Substitutions in an antibody Fv directed against a plasmid stabilization protein

An arginine, set among acidic and hydrophobic side chains on a helical face, was the most distinctive residue of the binding site. The target was a plasmid stabilization protein from Alphaproteobacteria, and the binder was an antibody Fv. All complexes were modeled, and every binding outcome was predicted from them rather than measured.

Target sequence: MTYTVIFSFEARMDLADLFDYLAEKAGEDFAQAYIRKIIDHCHRFDMFPRRGTLRDDIEPGLRLVGYRRRATIAFRVEEHTVTIARILYGGKSLGGPDDAEEDDDLL

Starting design: VH: EVQLVESGGGLVQPGGSLRLSCAASGYFSSFNIMNWVRQAPGKGLEWMGWILTYDGSTIYADSVKGRFTFSLDTSKSTAYLQMNSLRAEDTAVYYCARGSRMRGLRYWGQGTLVTVSS VL: DIQMTQSPSSLSASVGDRVTITCKASQNINNILAWYQQKPGKAPKALIYSDGRLQSGVPYRFSGSGSGTDFTLTISSLQPEDFATYYCQQGWSSPYTFGQGTKVEIK

The predicted pose of the binder on its target:
């Protein structure tokens, strides 16, 4: 059972903002590689996508999962589709006192 | 280092068409936001729109919507501005600029002049 | 559309003076505002971005402040090379409009 992974407009803009930030801080080669890895990671949600923390309190069906302790992937799972709703970087949160994924500090 | 070079400007009659190019040296990544900005002689800056290099999605300012089209050739690291139905008020220096909504336009080309006159 | 109104349209000042330029947005732009410097015959140069942060390589005499709809660019001690026209731009909502510009002349 394989899902189609798609990126929302907001998630694509989040990735563009993140690329611009990382390119300034660490160079364009690093930024491109980092963005590619996040995208590849999101595409692996095509199998067993009902993972992460369910946050129905923010939006019905919204799920959060951390990526390398610096980014949060927000997504929804529907009949045949996983929609990546947001990519948030720098410890940003969609709501609540603490997101479970923020506790995974791998420094 | 990112460098942007516009070309294709010149003299054109009202109602005419012109295509501008914006060549990027260095890396032309799949997540650039390429903006077009123009400046009429002696006037301020006017944002015209942008294209996301990842999927070619575009947003146009109302002043140019329907007459101007942004496009890409990623194999040449080049963005294009196709201008149709040109009017005298389109006379300006045309810039391409790269950046993001959050961090502003950090990289600019030198500009190319378009003159629309009979 | 969000209108960006700069004040003054022009000013004259001496080397060493503190110069302030204001930019007012027609609605809240969530501090997503950039400032640019343009010298005659040249492309604009980015100075300040969102939350008044300084672009890389920009001298510390430049600073940005403000919130909501009212924003200020300050040059703490005007230098001869600061003769230019300055523009603000909001990045909150399309179209991403510029202010009309402020010309700074050195006496």
């Amino acid at each position: 059972m394989t899902y189609t992974v798609i990126f929302s407009f907001e998630a694509r803009m989040d990735l563009a903002d993140l690329f611009d930030y990382l390119a300034e801080k660490a160079g364009e080669d690093f930024a491109q590689a980092y963005i590619r890895k996040i995208i590849d990671h999101c595409h692996r949600f095509d199998m067993f996508p009902r993972r992460g923390t369910l946050r129905d309190d923010i939006e019905p069906g919204l799920r959060l999962v951390g990526y390398r302790r610096r980014a949060t992937i927000a997504f929804r799972v529907e009949e045949h589709t996983v929609t990546i709703a947001r990519i948030l970087y720098g410890g940003k949160s969609l709501g609540g006192p603490d997101d479970a994924e923020e506790d995974d500090d791998l420094l | 280092e990112v460098q942007l070079v516009e070309s294709g400007g010149g003299l054109v009659q009202p109602g005419g068409s012109l295509r501008l190019s914006c060549a990027a040296s260095g890396y032309f990544s799949s997540f650039n936001i390429m903006n077009w900005v123009r400046q009429a002689p002696g006037k301020g800056l006017e944002w015209m729109g942008w294209i996301l290099t990842y999927d070619g999605s575009t947003i146009y300012a109302d002043s140019v919507k329907g007459r101007f089209t942004f496009s890409l050739d990623t194999s040449k690291s080049t963005a294009y501005l196709q201008m149709n139905s040109l009017r005298a008020e389109d006379t300006a220096v045309y810039y391409c600029a790269r950046g993001s909504r959050m961090r502003g336009l950090r990289y600019w080309g030198q500009g190319t002049l378009v003159t629309v006159s009979s | 559309d969000i209108q960006m109104t700069q004040s003054p349209s022009s000013l004259s000042a001496s080397v060493g003076d503190r110069v302030t330029i204001t930019c007012k947005a027609s609605q809240n732009i969530n501090n997503i505002l950039a400032w640019y410097q343009q010298k005659p015959g040249k492309a604009p140069k980015a100075l300040i971005y969102s939350d008044g942060r300084l672009q890389s390589g920009v001298p510390y005499r430049f600073s940005g402040s403000g919130s909501g709809t009212d924003f200020t660019l300050t040059i703490s001690s005007l230098q001869p090379e600061d003769f230019a026209t300055y523009y603000c731009q909001q990045g909150w909502s399309s179209p991403y409009t510029f202010g009309q510009g402020t010309k700074v002349e050195i006496k």

Residues were numbered sequentially along each chain. Binder residues are marked heavy or light, and all others belong to the target. Initially, CDR-H1 lay against a hydrophobic patch around L15 and I35, CDR-H2 met F9 and the arginine, R12, and CDR-H3 faced an acidic stretch from D14 to E28. Each step altered the working design, meaning the best design up to that point.

Step 1. Heavy M102I was combined with light Y96W. The methionine had packed against D17, while the tyrosine had no steady target contact. By the model's reckoning, the variant was a far stronger binder, and it became the working design. Heavy I102 kept the packing and added a backbone hydrogen bond to D17, although heavy R101 lost its salt bridges. The branched side chain may have steadied the loop, but light W96, despite lacking steady contact, could have contributed indirectly.

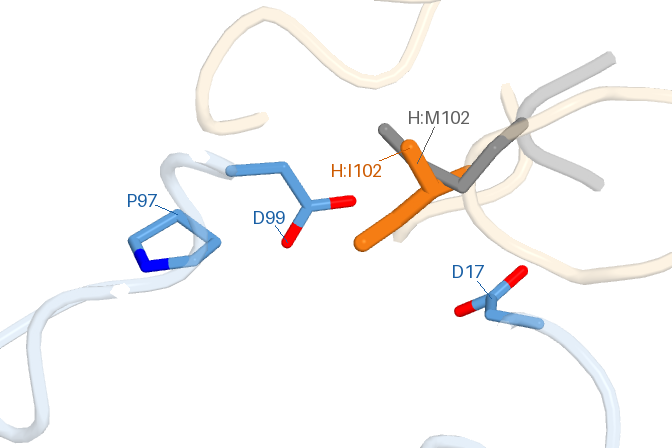
Heavy M102I is shown near D17, P97 and D99, with the old side chain gray, the new one orange and target residues blue. Dashes in these pictures mark polar contacts in a single prediction; only those that persist from model to model count as bonds in the text.

Step 2. Heavy G26S, Y27S and S57N were introduced together. Only the tyrosine had been well engaged, lying against E28, D29 and Q32 and hydrogen bonding to D29. The model indicated a weakened interface, and the set was discarded. Heavy S27 made no lasting contact, and the other new residues merely grazed the target. Serine was probably too short to replace the aromatic ring.

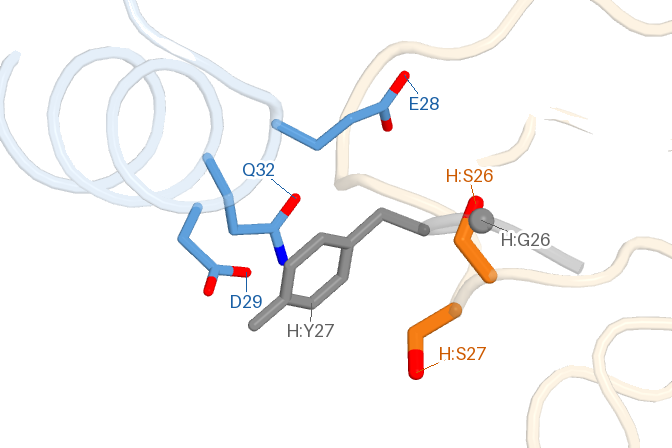
Heavy Y27S and G26S are shown with target E28, D29 and Q32.

Step 3. Heavy S29M and F31M replaced a serine resting on F19 and a phenylalanine nestled among R12, L15, I35 and I39. Predicted affinity sank below that of the working design, which was retained. Heavy M29 left F19, and heavy M31 reached only L15 and A16. A flexible chain apparently filled this patch less well than a flat ring, though either substitution could have been costly.

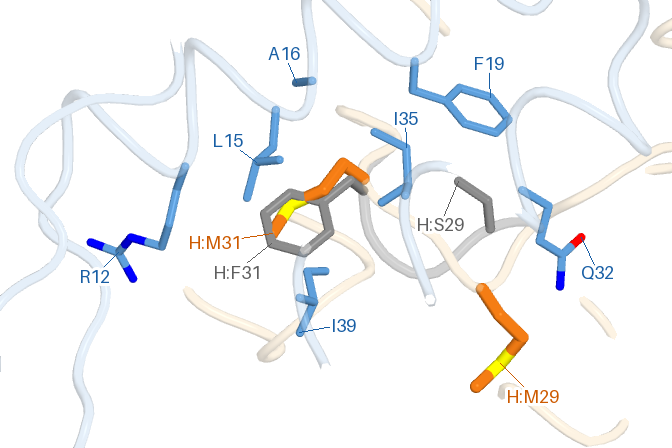
Heavy F31M and S29M are shown with target L15, A16, F19, I35 and I39.

Step 4. Light N30W and R53K altered residues with no persistent target contact. The takeaway from the model was that binding deteriorated, and neither was kept. Light W30 stayed clear of the target, and light K53 only brushed E101. Elsewhere, heavy R101 regained salt bridges and heavy S100 left A16. The contacts offered no clear explanation.

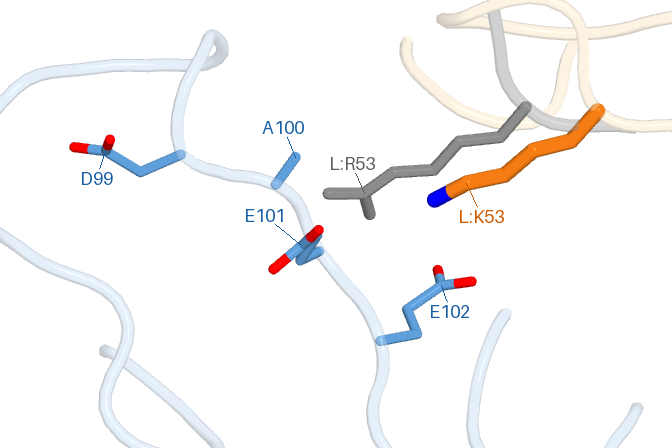
Light R53K is shown with target D99, A100, E101 and E102.

Step 5. Heavy S57D and I102P accompanied light D51Y. The serine had grazed R12, the isoleucine had packed and hydrogen bonded at D17, and the aspartate had been unengaged. As modeled, the variant was a weaker binder and was set aside. Heavy D57 gained a salt bridge to R12, but heavy P102 lost the hydrogen bond to D17. Proline has no backbone amide hydrogen to donate, which plausibly contributed.

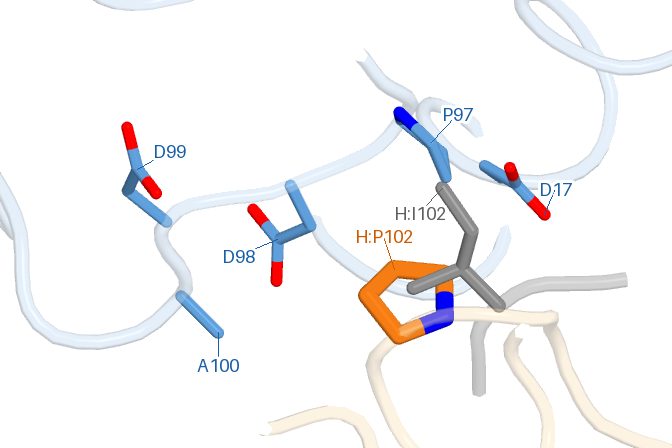
Heavy I102P is shown with target D17, P97 and D99.

Step 6. Heavy F31L and R103L were paired with light S56T. The phenylalanine had occupied the hydrophobic patch, and the arginine had lain along D20 and Y21 with a salt bridge to E24, which the serine only skimmed. The model reported a greatly weakened interface, and the set was dropped. The binder could not be placed reliably, so the costs of removing the ring and the charge remained conjectural.

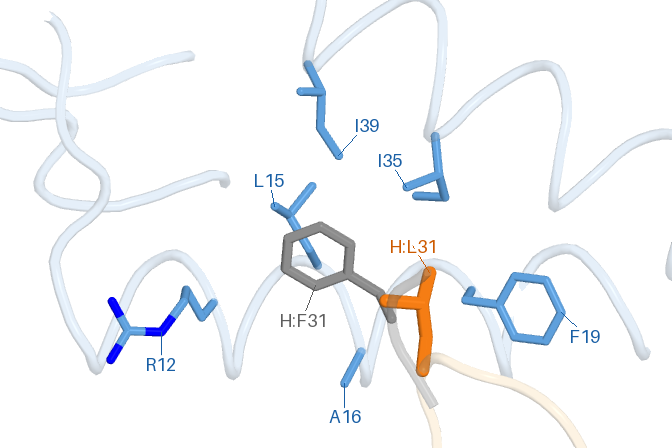
Heavy F31L is shown with target R12, L15, I35 and I39.

Step 7. Heavy S29V, S30W and R98Y replaced, respectively, a contact with F19, glancing contacts with Q32, I35 and I39, and salt bridges to D20 and E28. Computed affinity fell far below that of the working design, which stood. Heavy W30 settled against F19, Q32 and R36, but heavy V29 and Y98 were unengaged and the pose shifted. The added bulk and the lost charge were both plausible causes.

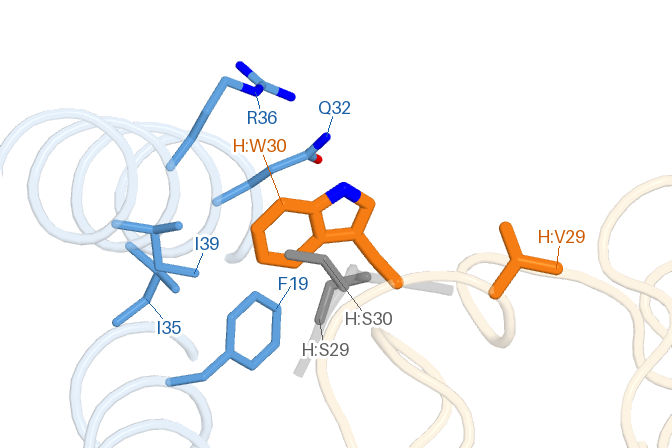
Heavy S30W and S29V are shown with target F19, Q32 and R36.

Step 8. Heavy F31L was combined with heavy R106K and light N30W. The phenylalanine had filled the hydrophobic patch, the arginine had paired with E24, and the asparagine had no stable partner. The prediction was that binding deteriorated sharply, and nothing was carried forward. Again no trustworthy pose emerged. Heavy F31L, shared with step 6, was the leading suspect, although it was never tested alone.

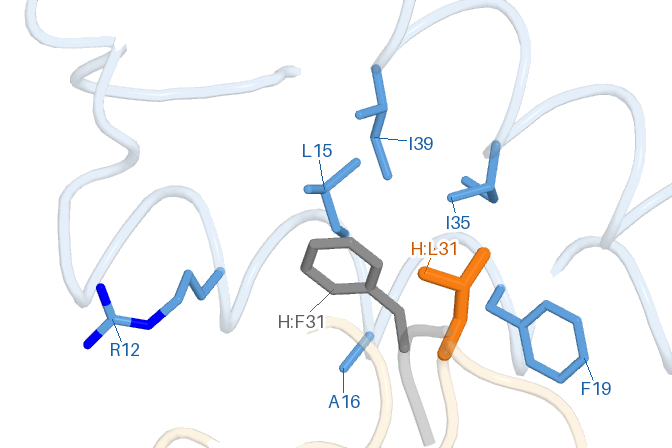
Heavy F31L is shown with target L15, A16, F19 and I35.

Step 9. Heavy I33L, S57Y and R103Q were made together. The isoleucine had touched M13 and A16, the serine had grazed R12, and the arginine had engaged D20, Y21 and E24. The model judged the variant a much stronger binder, and it became the working design. Heavy L33 kept the same partners, heavy Y57 packed against F9 and R12, and heavy Q103 rested on D20 and hydrogen bonded to E24. Heavy R101 also recovered its salt bridge to D14. Broader packing may have helped, and a neutral partner seemed sufficient for E24.

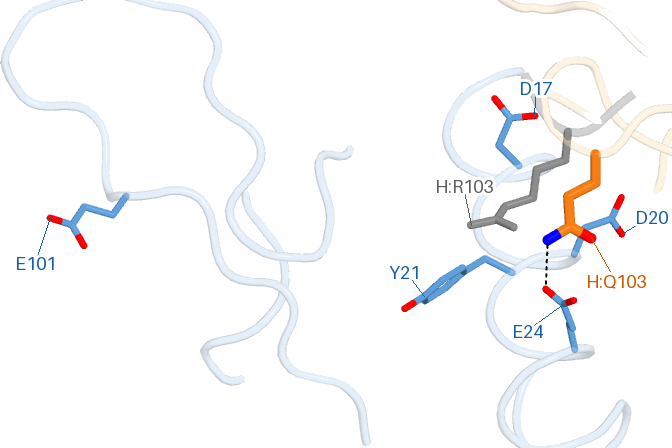
Heavy R103Q is shown with target D20, Y21 and E24.

Step 10. Heavy N32D and Y57E replaced an asparagine that brushed F19 and the tyrosine lying on F9 and R12. According to the model, they weakened the interface severely, and both were rejected. Heavy E57 formed a salt bridge to R12 but gave up the packing, heavy D32 was unengaged, and heavy S100 and I102 lost hydrogen bonds to D17. Extra negative charge probably suited this acidic surface poorly.

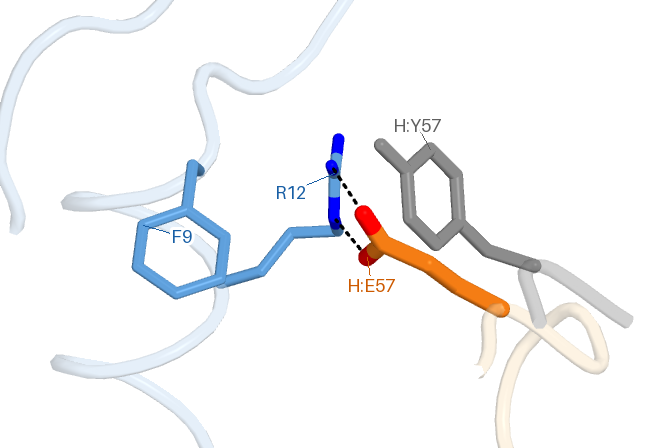
Heavy Y57E is shown with target F9 and R12.

Step 11. Heavy R98F and R101K replaced arginines that had formed salt bridges, the former to D20 and E28 and the latter to D14 and D17. Expected affinity dropped far below that of the working design, which was kept. Heavy F98 had no steady partner, and heavy K101 retained only M13 packing and a backbone hydrogen bond to D17. The lost bridges were the likely cause, with lysine apparently unable to mimic arginine's longer, forked side chain.

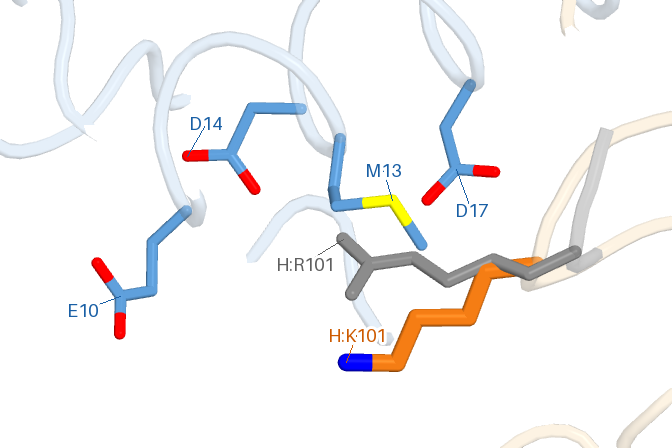
Heavy R101K is shown with target M13, D14 and D17.

Step 12. Heavy N32V, D55E and I59L altered, respectively, a glancing contact with F19, a salt bridge to R12 and packing against F9. On balance, predicted binding held about steady, and the working design was unchanged. Heavy V32 packed against F19 and heavy L59 stayed on F9, whereas heavy E55 lost R12. Gains and losses may have offset one another.

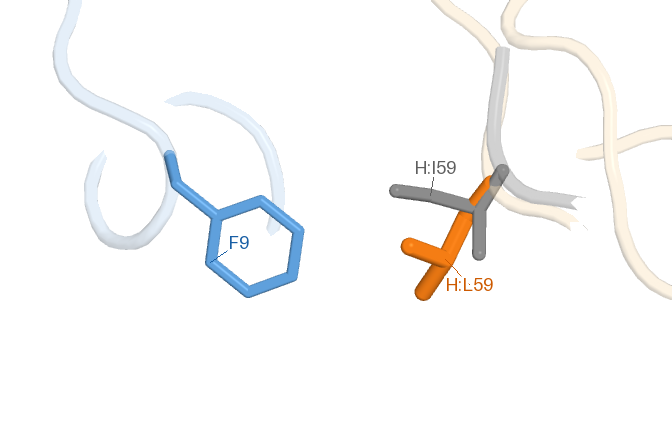
Heavy I59L is shown with target F9.

Step 13. Heavy F31M and N32D replaced the ring among R12, L15, A16, I35 and I39 and the asparagine beside F19. By the model's estimate, the variant was a far weaker binder, and it was discarded. Heavy M31 lost R12 and I35, while heavy D32 only skimmed F19. Poorer filling of the patch and added negative charge were both consistent with earlier steps.

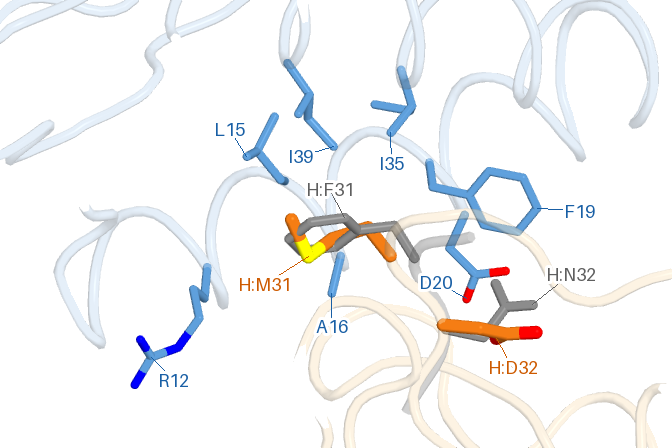
Heavy F31M and N32D are shown with target L15, A16, F19, I35 and I39.

Step 14. Heavy S29F was combined with the reversions heavy Y57S and light W96Y. The serine had rested on F19, the tyrosine had covered F9 and R12, and the tryptophan had grazed M13. The model indicated a weaker interface, and the set was dropped. Heavy F29 disengaged, heavy S57 offered only a hydrogen bond to R12, and light Y96 brushed F9. Reduced packing on F9 was one plausible cost.

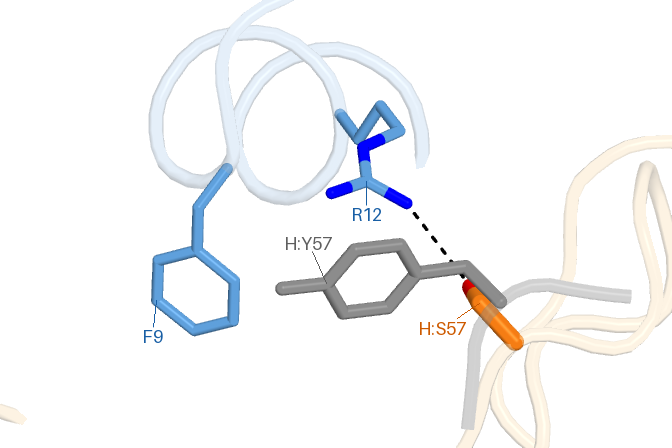
Heavy Y57S is shown with target F9 and R12.

Step 15. Heavy R98K and R101Q accompanied light Y49N. The arginines had paired with D14, D17, D20 and E28, and the framework tyrosine had hydrogen bonded to E24. Predicted affinity sank far below that of the working design, which remained in place. Heavy K98 scarcely reached E28, heavy Q101 kept M13 packing and the backbone bond to D17, and light N49 lost E24. A looser hold on the acidic stretch was the likely reason.

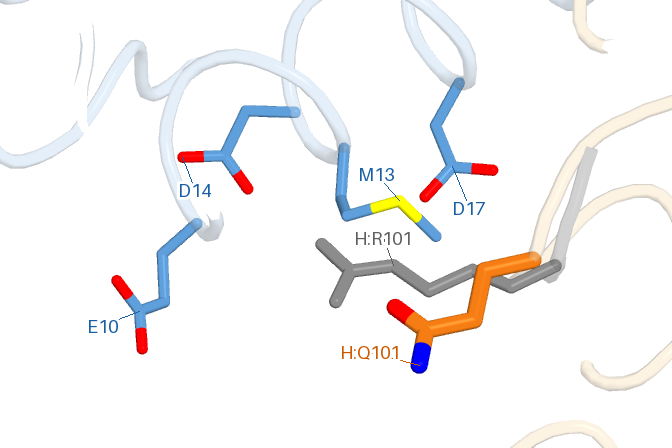
Heavy R101Q is shown with target E10, M13, D14 and D17.

Step 16. Heavy Y57V and S100A were joined by light S94Y. The tyrosine had covered F9 and R12, heavy S100 had hydrogen bonded to D17 and D20, and light S94 had been unengaged. The computed result was that binding improved, and the variant became the working design. Heavy V57 only grazed R12, but light Y94 now packed against F9. Heavy A100 lay on A16 and D17 and kept its backbone bond to D20. The new tyrosine may have compensated for the old, while alanine plausibly suited the nonpolar A16.

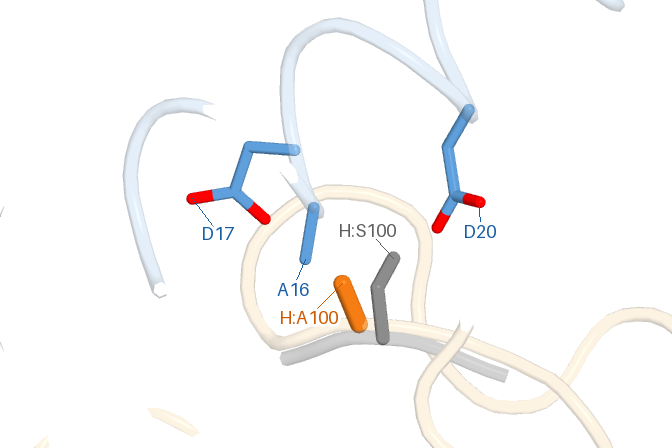
Heavy S100A is shown with target A16, D17 and D20.

Step 17. Heavy R98G and I102V were combined with light Y49P. The old residues had engaged E28, D17 and E24, respectively. In the model, the substitutions greatly weakened the interface, and none was kept. Heavy V102 preserved the D17 contacts, but heavy G98 and light P49 lost their partners. Those losses probably mattered most, and glycine and proline may also have disturbed the backbone supporting the loops.

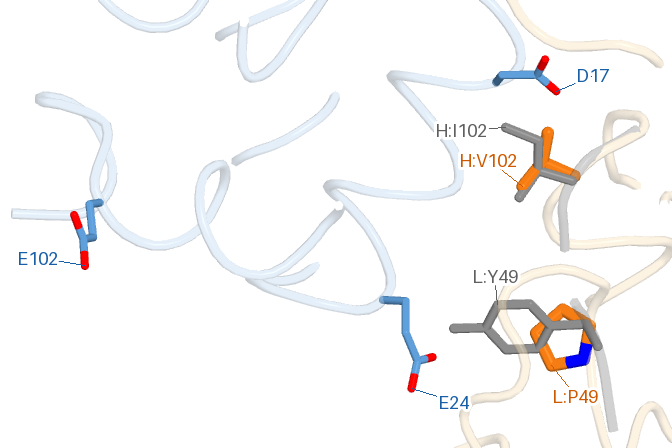
Heavy I102V and light Y49P are shown with target D17, E24 and E102.

Step 18. Heavy S30T, F31Y and R101F were introduced together. The serine's backbone had bonded to Q32, the phenylalanine had filled the hydrophobic patch, and the arginine had formed salt bridges to E10, D14 and D17. Modeled affinity fell far below that of the working design, which was retained. Heavy T30 engaged Q32 and heavy Y31 kept the ring's partners, but heavy F101 could form no salt bridges. Their loss, perhaps with burial of the tyrosine hydroxyl, was the likely cost.

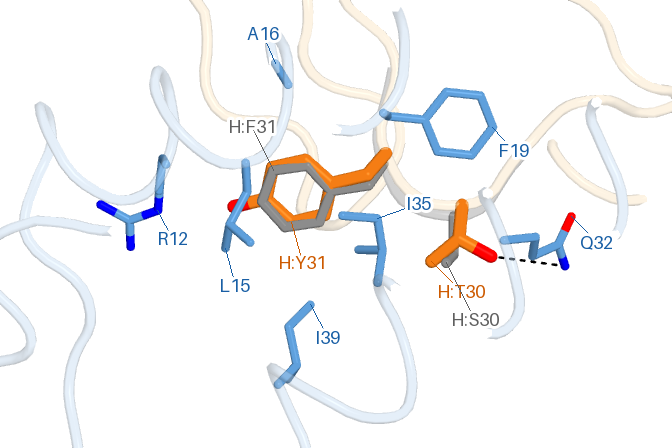
Heavy F31Y and S30T are shown with target L15, Q32, I35 and I39.

The best design overall was that of step 16, which had a confidently modeled interface and was predicted to bind far better than the start. It carried heavy I33L, S57V, S100A, M102I and R103Q, with light S94Y and Y96W.

Final design: VH: EVQLVESGGGLVQPGGSLRLSCAASGYFSSFNLMNWVRQAPGKGLEWMGWILTYDGVTIYADSVKGRFTFSLDTSKSTAYLQMNSLRAEDTAVYYCARGARIQGLRYWGQGTLVTVSS VL: DIQMTQSPSSLSASVGDRVTITCKASQNINNILAWYQQKPGKAPKALIYSDGRLQSGVPYRFSGSGSGTDFTLTISSLQPEDFATYYCQQGWSYPWTFGQGTKVEIK

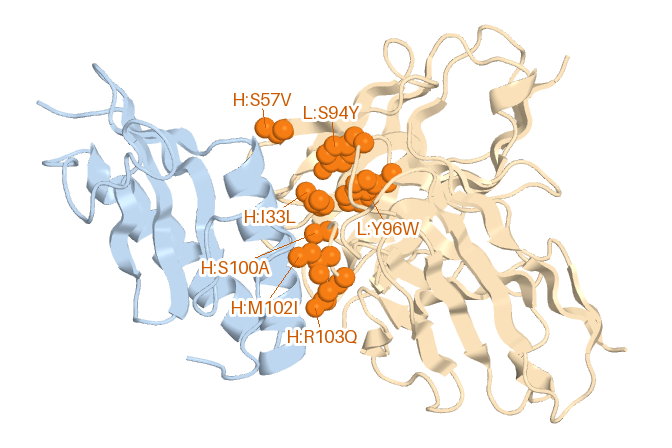
The final complex is shown with the target pale blue, the binder pale orange and side chains differing from the start as orange spheres.

Because substitutions were always made in groups, preferences at single positions remained inferences. On the hydrophobic surface, the predictions favored phenylalanine at heavy 31 against L15, A16, I35 and I39, and an aliphatic residue at heavy 33 against M13. Nearby, they favored tyrosine at heavy 27 and a small serine at heavy 29. Target F9 was best served by aromatic cover from heavy W50 and light Y94, while heavy D55 paired with R12.

Along the acidic stretch, the predictions favored arginine at heavy 98 and 101, although the latter's salt bridges came and went between models. They also favored a small residue at heavy 100, isoleucine at heavy 102 with its backbone bonded to D17, and neutral hydrogen bond donors for E24 at heavy 103 and light 49. The changes to avoid, on these predictions, were replacing heavy F31, exchanging either arginine even for lysine, placing proline at heavy 102 or light 49, and adding acidic residues at heavy 32 or 57, even where a salt bridge to R12 resulted.